The target is the bacterial large ribosomal subunit protein uL18: MQNRQQKQKAIAQRRRRHRIRKRISGTAERPRLVVRRSLRNIEAQLVDDVAGHSIIGLSTLAKGFDKQIPRTQQGHELGKLIASKAKEQGVEKVVFDRAGLIYHGVIRAVAEGAREGGLQF

The starting binder is a nanobody, numbered sequentially along its chain: EVQLQESGGGLVQAGGSLRLSCAASGRTFSIETMGWFRQAPGKEREFVAEINWSSGSTYYADSVKGRFTISRDNAKNTVYLQMNSLKPEDTAVYYCAAMLYDDPSKLYWGQGTQVTVSS

Modelled complex:
Amino acid sequence: MQNRQQKQKAIAQRRRRHRIRKRISGTAERPRLVVRRSLRNIEAQLVDDVAGHSIIGLSTLAKGFDKQIPRTQQGHELGKLIASKAKEQGVEKVVFDRAGLIYHGVIRAVAEGAREGGLQF
Amino acid sequence: EVQLQESGGGLVQAGGSLRLSCAASGRTFSIETMGWFRQAPGKEREFVAEINWSSGSTYYADSVKGRFTISRDNAKNTVYLQMNSLKPEDTAVYYCAAMLYDDPSKLYWGQGTQVTVSS
């Protein structure tokens, strides 16, 4: 009984995220900001969905990142860095792909850092 | 909370194979990613492999690519690490790790299982 309810809830959540992502599309002028987190790192990309490739991709695996600070702080610094690199390429506006994910912790920290660094979204 | 229980460690000769298992319990419906780290004596814990729970997408450390395979069984809430062509430098305590969708950037860890590769 509970396993079926939990499974149905997970399926519904996955379907909602899929639908949202289909509505969000990036361009060269206003790329899509995508944040991924994994067990080892945090990644951020600016994606031009029209051209079908990433304009900028950054990871906390890159040299210069302090892996001993909290993951949320790493996320915040990553956000500031991607904003700086976006400005170097003339990108000021992005579409942030939240895809129905919980806007907490690492995801929120990257977004806040990007806004602090000057990206508009 | 999620609790993680590793099993399958042991002693194996170089060139051999071993399969680790990690069963998850608790808030398993919130699992986003599971994977494996390892820690050799006197060294920092290092990443080995991970698998995204819903998509099945995998990622491996360069040192284990082509030799290790991570897989999952969603029905059993279990992740596996198949380790082939083992080398003495693979000797370590292997830890299962999990990341939840709704975490505040917290990772969950198992107790670890010892893998020893003799020459």

The site on the target comprises Arg36 and Arg37 in a strand; Ser38, Leu39, Arg40, Pro70, Ile102, His104 and Gly105 in loops; and Arg71, Thr72 and Val106 in helices. All structures and binding effects here are inferred by computation, not observed in experiments. The starting nanobody, our first running best, has no reliable modelled placement on the target.

## Mutant 1

Threonine 33 to serine in CDR1, with glutamate 50 to aspartate and tyrosine 59 to leucine in CDR2, leaves predicted binding about equal. All three side chains shrink, and the placement stays uncertain. The starting design remains the running best.

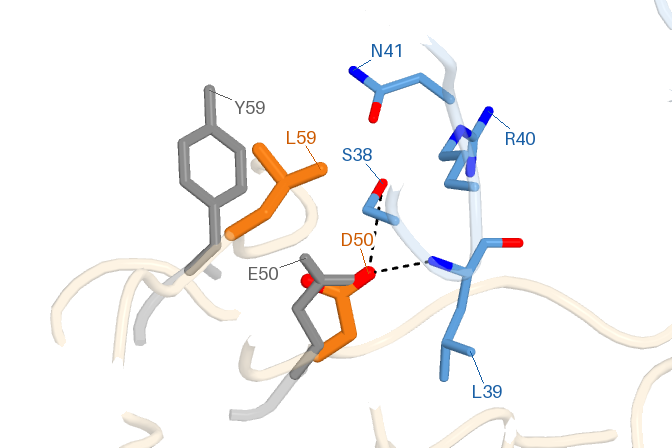
Glutamate 50 to aspartate and tyrosine 59 to leucine near target Ser38 to Asn41, with old side chains gray, new ones orange and target residues blue. Here and below, any dashes link polar atoms that lie close in one sampled model; the discussion ignores those that don't recur across predictions.

## Mutant 2

With methionine 34 to valine in CDR1, plus proline 104 to threonine and leucine 107 to tyrosine in CDR3, predicted affinity decreases. Neither design docks reliably, so contacts cannot tell us why.

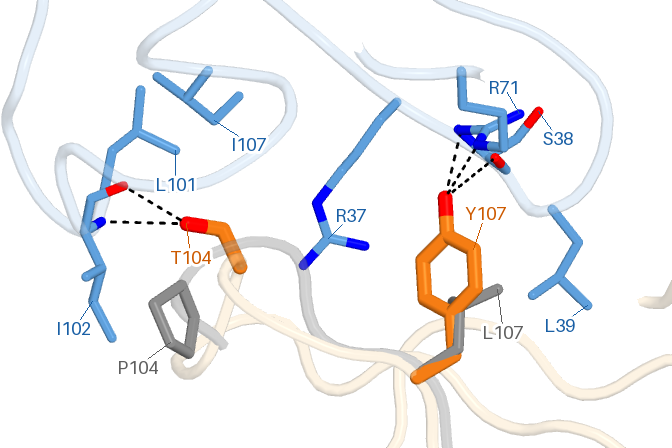
Proline 104 to threonine and leucine 107 to tyrosine, overlaid near target Arg37, Leu39 and Arg71.

## Mutant 3

After tyrosine 101 to glutamine in CDR3, predicted binding resembles that of the running best. Gln101 hydrogen-bonds to target Arg37, but through its backbone, so the contact says little about the new side chain. The substitution is not kept.

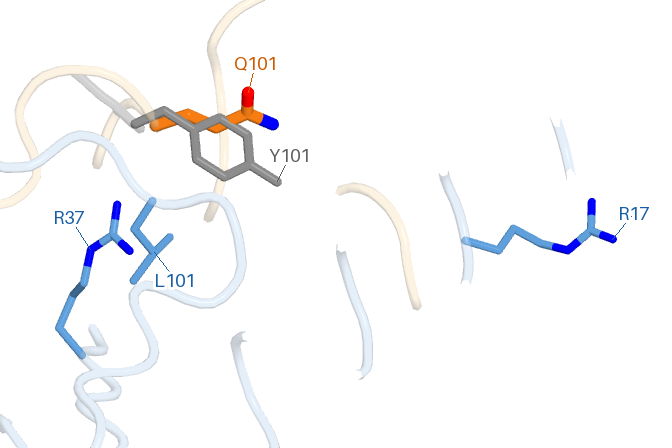
Tyrosine 101 to glutamine near target Arg17, Arg37 and Leu101.

## Mutant 4

Glutamate 32 to glutamine in CDR1, glutamate 50 to tryptophan and tyrosine 101 to methionine give reduced predicted binding. Removing two negative charges may suit an arginine-rich site poorly, but there is no trustworthy structure to check.

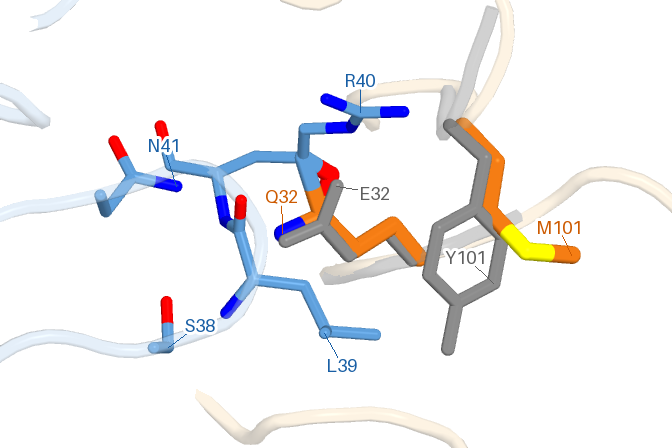
Tyrosine 101 to methionine and glutamate 32 to glutamine, overlaid with target Ser38 to Asn41.

## Mutant 5

After glycine 35 to glutamine in CDR1 and proline 104 to glycine, the modelled interface is plausibly less stable. One substitution adds bulk and the other flexibility, but with placement unresolved, the cause is unknown.

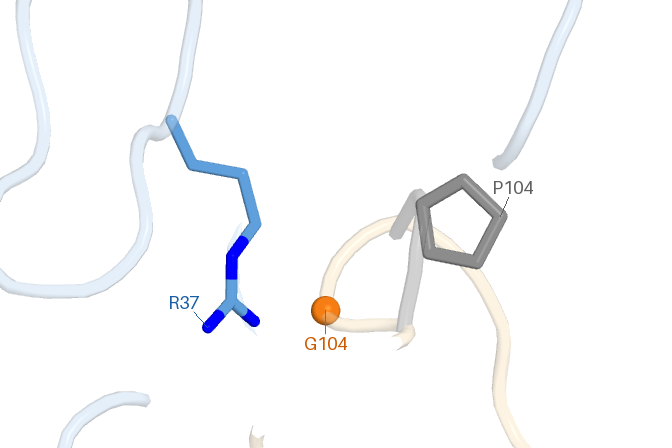
Proline 104 to glycine, overlaid near target Arg37.

## Mutant 6

Leucine 107 to proline is predicted to make the nanobody a less potent binder. Proline restricts the backbone and removes its hydrogen-bond donor, which might distort CDR3. No dependable contacts are available to test this.

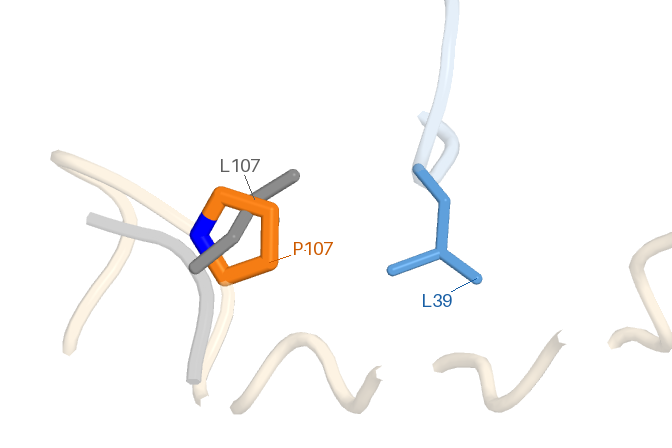
Leucine 107 to proline near target Leu39.

## Mutant 7

The mutant combining glutamate 32 to aspartate and threonine 33 to isoleucine is predicted to bind better, and becomes the running best. A defined binding arrangement now appears. Asp32 forms a salt bridge with target Arg37, while Ile33 rests against target Arg37, Ser38 and Leu39.

The shorter acid may position its charge better, and isoleucine offers more nonpolar surface than threonine. Because they arrive together, we cannot divide the credit.

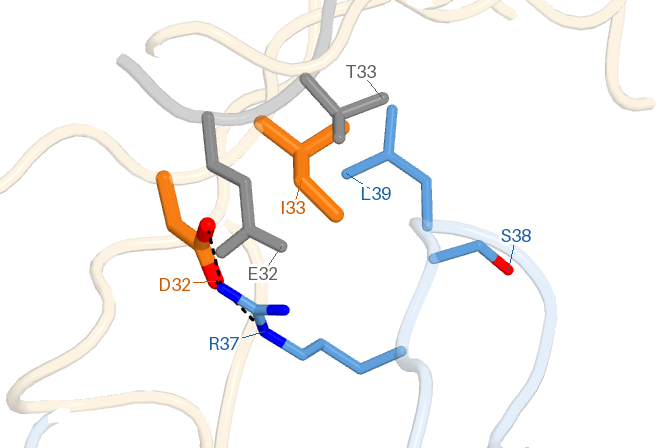
Threonine 33 to isoleucine and glutamate 32 to aspartate beside target Arg37, Ser38 and Leu39.

## Mutant 8

With glutamate 50 to asparagine and methionine 99 to aspartate in CDR3, predicted affinity falls sharply. In the running best, Glu50 lies against target Ser38 and Leu39 and hydrogen-bonds to the latter's backbone, while Met99 contacts target Arg37. The mutant no longer docks convincingly, perhaps because the shorter replacements cannot reach these partners.

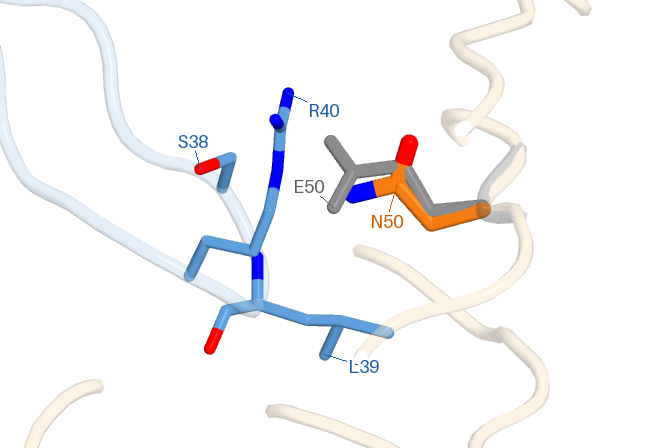
Glutamate 50 to asparagine, laid onto the earlier pose beside target Ser38, Leu39 and Arg40.

## Mutant 9

After aspartate 32 to histidine and proline 104 to serine, predicted binding trails that of the running best. His32 keeps only a hydrogen bond to target Arg37. Where Pro104 touched target Thr72, Gly105 and Val106, Ser104 hydrogen-bonds to target Arg37 and the Val106 backbone, and through its own backbone to Arg71.

Binder Tyr59 gains contact with target Arg40, but binder Ile33 loses Arg37 and binder Glu50 loses Ser38. The missing salt bridge may outweigh the new hydrogen bonds.

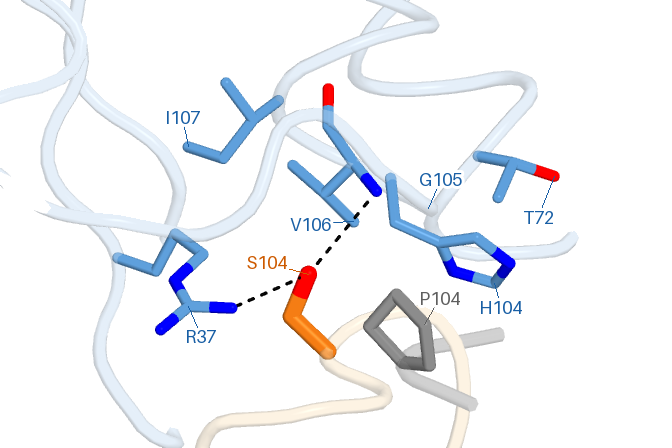
Proline 104 to serine near target Arg37, Thr72, Gly105 and Val106.

## Mutant 10

Serine 105 to tryptophan in CDR3 shows reduced predicted binding. Ser105 only grazes target Pro70, Arg71 and Thr72, whereas Trp105 presses against target Thr72, Gly105 and Ala109. The added contact does not explain the loss, though the large ring may fit awkwardly.

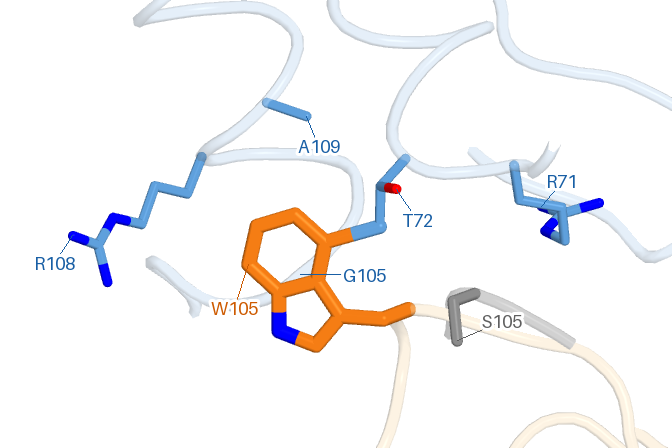
Serine 105 to tryptophan near target Thr72, Gly105 and Ala109.

## Mutant 11

After isoleucine 33 to serine, tyrosine 101 to valine and leucine 107 to glutamate, the modelled interface is plausibly far less stable. Ile33 had covered target Arg37 to Leu39, Tyr101 had met target Ile102, and Leu107 had leaned on target Arg71. Reliable docking disappears, probably because so much nonpolar surface goes at once. Even an acid at the position that touched target Arg71 does not rescue it.

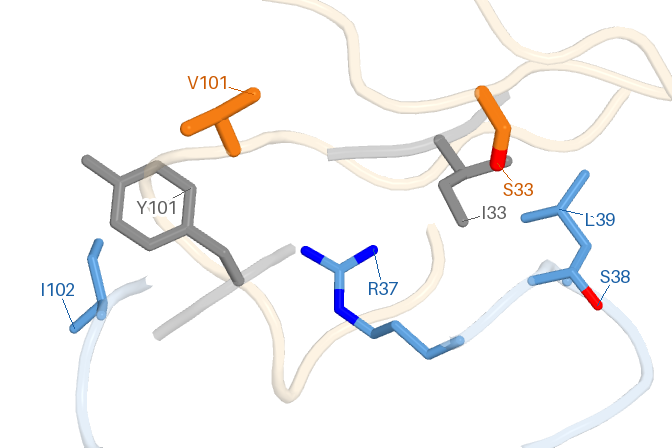
Isoleucine 33 to serine and tyrosine 101 to valine near target Arg37, Ser38, Leu39 and Ile102.

## Mutant 12

Proline 104 to aspartate is predicted to render the nanobody a more potent binder, giving a new running best. The binder shifts. Asp104 gives up proline's contacts with target Thr72 and Gly105, but keeps Val106 and hydrogen-bonds to its backbone. It also packs against and forms a salt bridge with target Arg37, and its own backbone bonds to target Arg71. Binder Ile33 loses touch with Arg37.

Ser104 made similar contacts without the charge, so the salt bridge may help, although mutant 9 also altered position 32.

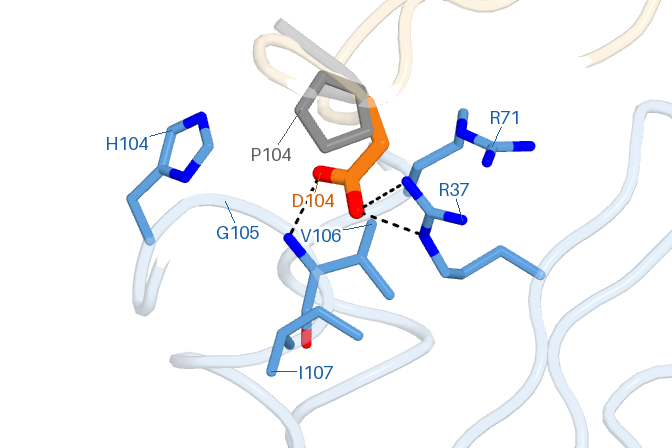
Proline 104 to aspartate, overlaid near target Arg37, Arg71 and Val106.

## Mutant 13

The mutant with asparagine 52 to tyrosine in CDR2, aspartate 104 to histidine and lysine 106 to arginine in CDR3 is predicted to bind better, and becomes the running best. Asn52 had no persistent partner. The longer Tyr52 hydrogen-bonds to target Arg36 and the Arg37 backbone, and packs against Arg37.

Binder His104 relinquishes target Arg37 and Arg71, nestling against Gly105 and Val106 and keeping the bond to the Val106 backbone. Binder Lys106 had brushed target Arg71, and Arg106 makes no lasting contact.

The binder shifts again: its Ile33 regains target Arg37, its Glu50 forms a salt bridge with target Arg36, and its Met99 moves from target Arg37 to Arg71. Engaging both strand arginines may explain the gain, but no substitution is isolated.

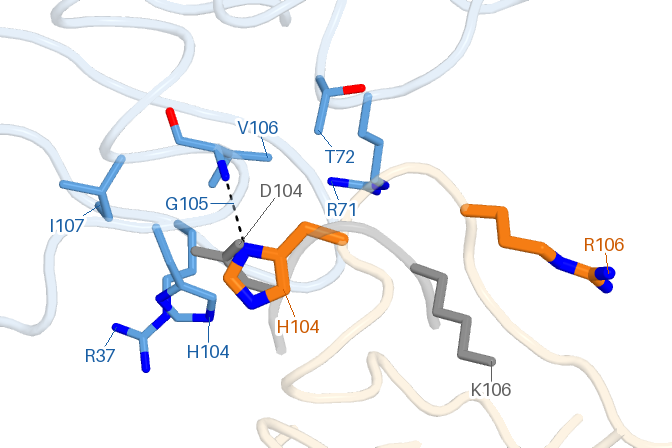
Aspartate 104 to histidine and lysine 106 to arginine near target Arg37, Arg71, Gly105 and Val106.

## Mutant 14

With aspartate 32 to alanine, predicted affinity drops steeply. Alanine cannot form the salt bridge to target Arg37, and the nanobody loses its defined placement. This single substitution is good evidence that Asp32 anchors the modelled interface.

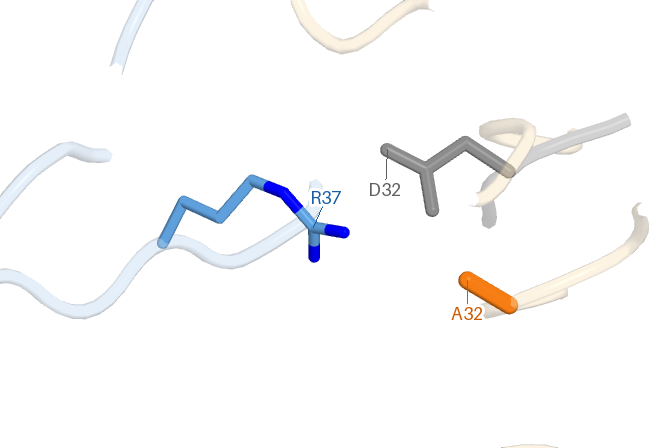
Aspartate 32 to alanine beside target Arg37.

## Mutant 15

After histidine 104 to tryptophan, predicted binding falls behind that of the running best. Trp104 spreads across target Arg37, Leu101, Val106 and Ile107, and its backbone bonds to Arg71, but histidine's hydrogen bond to the Val106 backbone is gone.

Binder Met99 swaps target Arg71 for Arg37 and Leu39. Binder Glu50 loses its salt bridge to target Arg36, and binder Tyr101 its backbone hydrogen bond to target His104. The larger ring seems to gain packing at the expense of polar contacts.

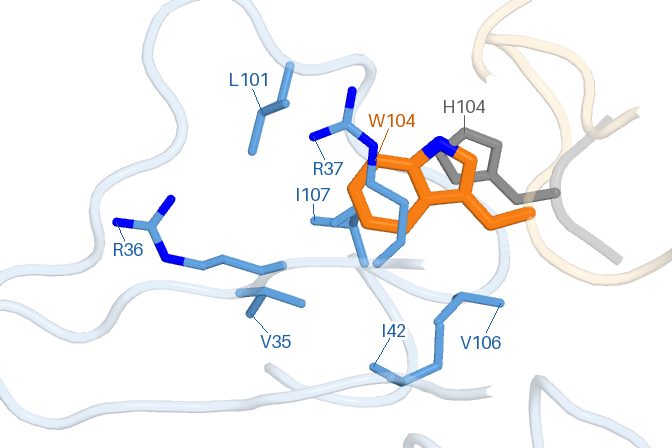
Histidine 104 to tryptophan, overlaid near target Arg37, Leu101, Val106 and Ile107.

## Mutant 16

Tyrosine 52 to aspartate, histidine 104 to proline and leucine 107 to isoleucine show greatly reduced predicted binding. Asp52 replaces tyrosine's hydrogen bonds and packing with a salt bridge to target Arg37. Pro104 touches target Thr72 and Gly105 but loses Val106, while Ile107 keeps leucine's contacts with target Leu39 and Arg71.

Binder Ala97 and Met99 gain target Leu39 and Arg37, respectively. However, binder Glu50 loses target Arg36 and Leu39, and binder Tyr101 stops packing against target His104. Another salt bridge apparently cannot replace this network.

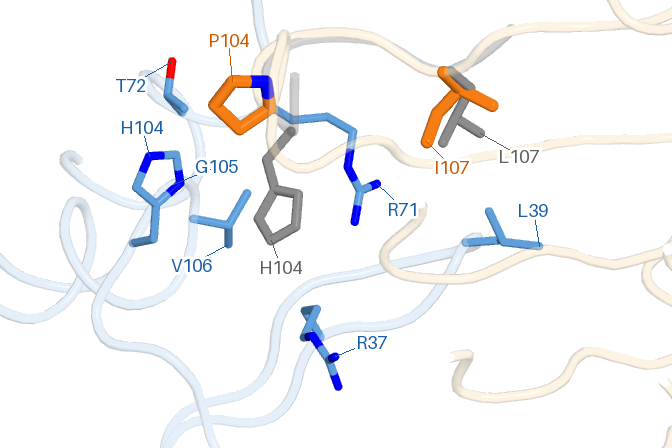
Histidine 104 to proline and leucine 107 to isoleucine near target Leu39, Arg71, Thr72 and Gly105.

## What the target wants

Mutant 13 is the overall best, with a confidently modelled interface and far better predicted binding than the start. It carries the new residues Asp32, Ile33, Tyr52, His104 and Arg106: EVQLQESGGGLVQAGGSLRLSCAASGRTFSIDIMGWFRQAPGKEREFVAEIYWSSGSTYYADSVKGRFTISRDNAKNTVYLQMNSLKPEDTAVYYCAAMLYDDHSRLYWGQGTQVTVSS

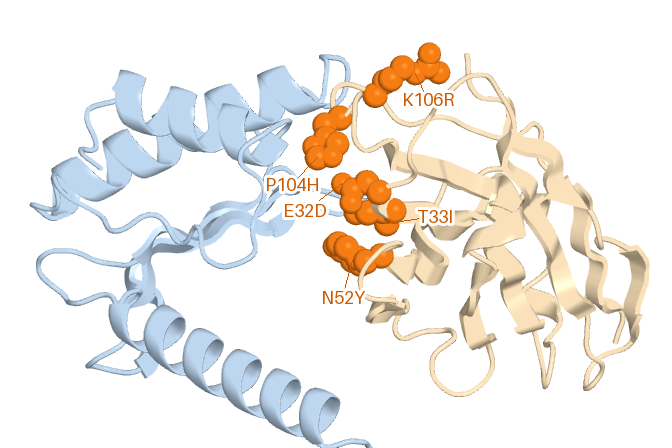
The final complex, with the target pale blue, the binder pale orange and side chains that differ from the start as orange spheres.

The predictions favor binder acids at two positions: Asp32 for target Arg37, the best-supported anchor, and the longer Glu50 for target Arg36. They also favor Tyr52, which combines packing and hydrogen bonding at those arginines.

Around them, the favored surface is largely nonpolar. Binder Ile33, Leu107 and framework Phe37 gather around target Leu39, and framework Phe47 meets target Arg40. Binder Met99 and Leu107 flank target Arg71, while binder Tyr101 covers target Ile102 and His104.

At binder position 104, the predictions favor a moderately sized polar residue, histidine or aspartate, that bonds to the target's Val106 backbone. At binder position 105 they favor serine, whose backbone pairs with that of target Arg71.

The predictions argue against neutralizing Asp32, placing tryptophan at 104 or 105, and stripping away several packing side chains at once. They also caution against adding acids indiscriminately, since the mutants with new acids at 52, 99 or 107 all fare much worse, though each carries other substitutions too.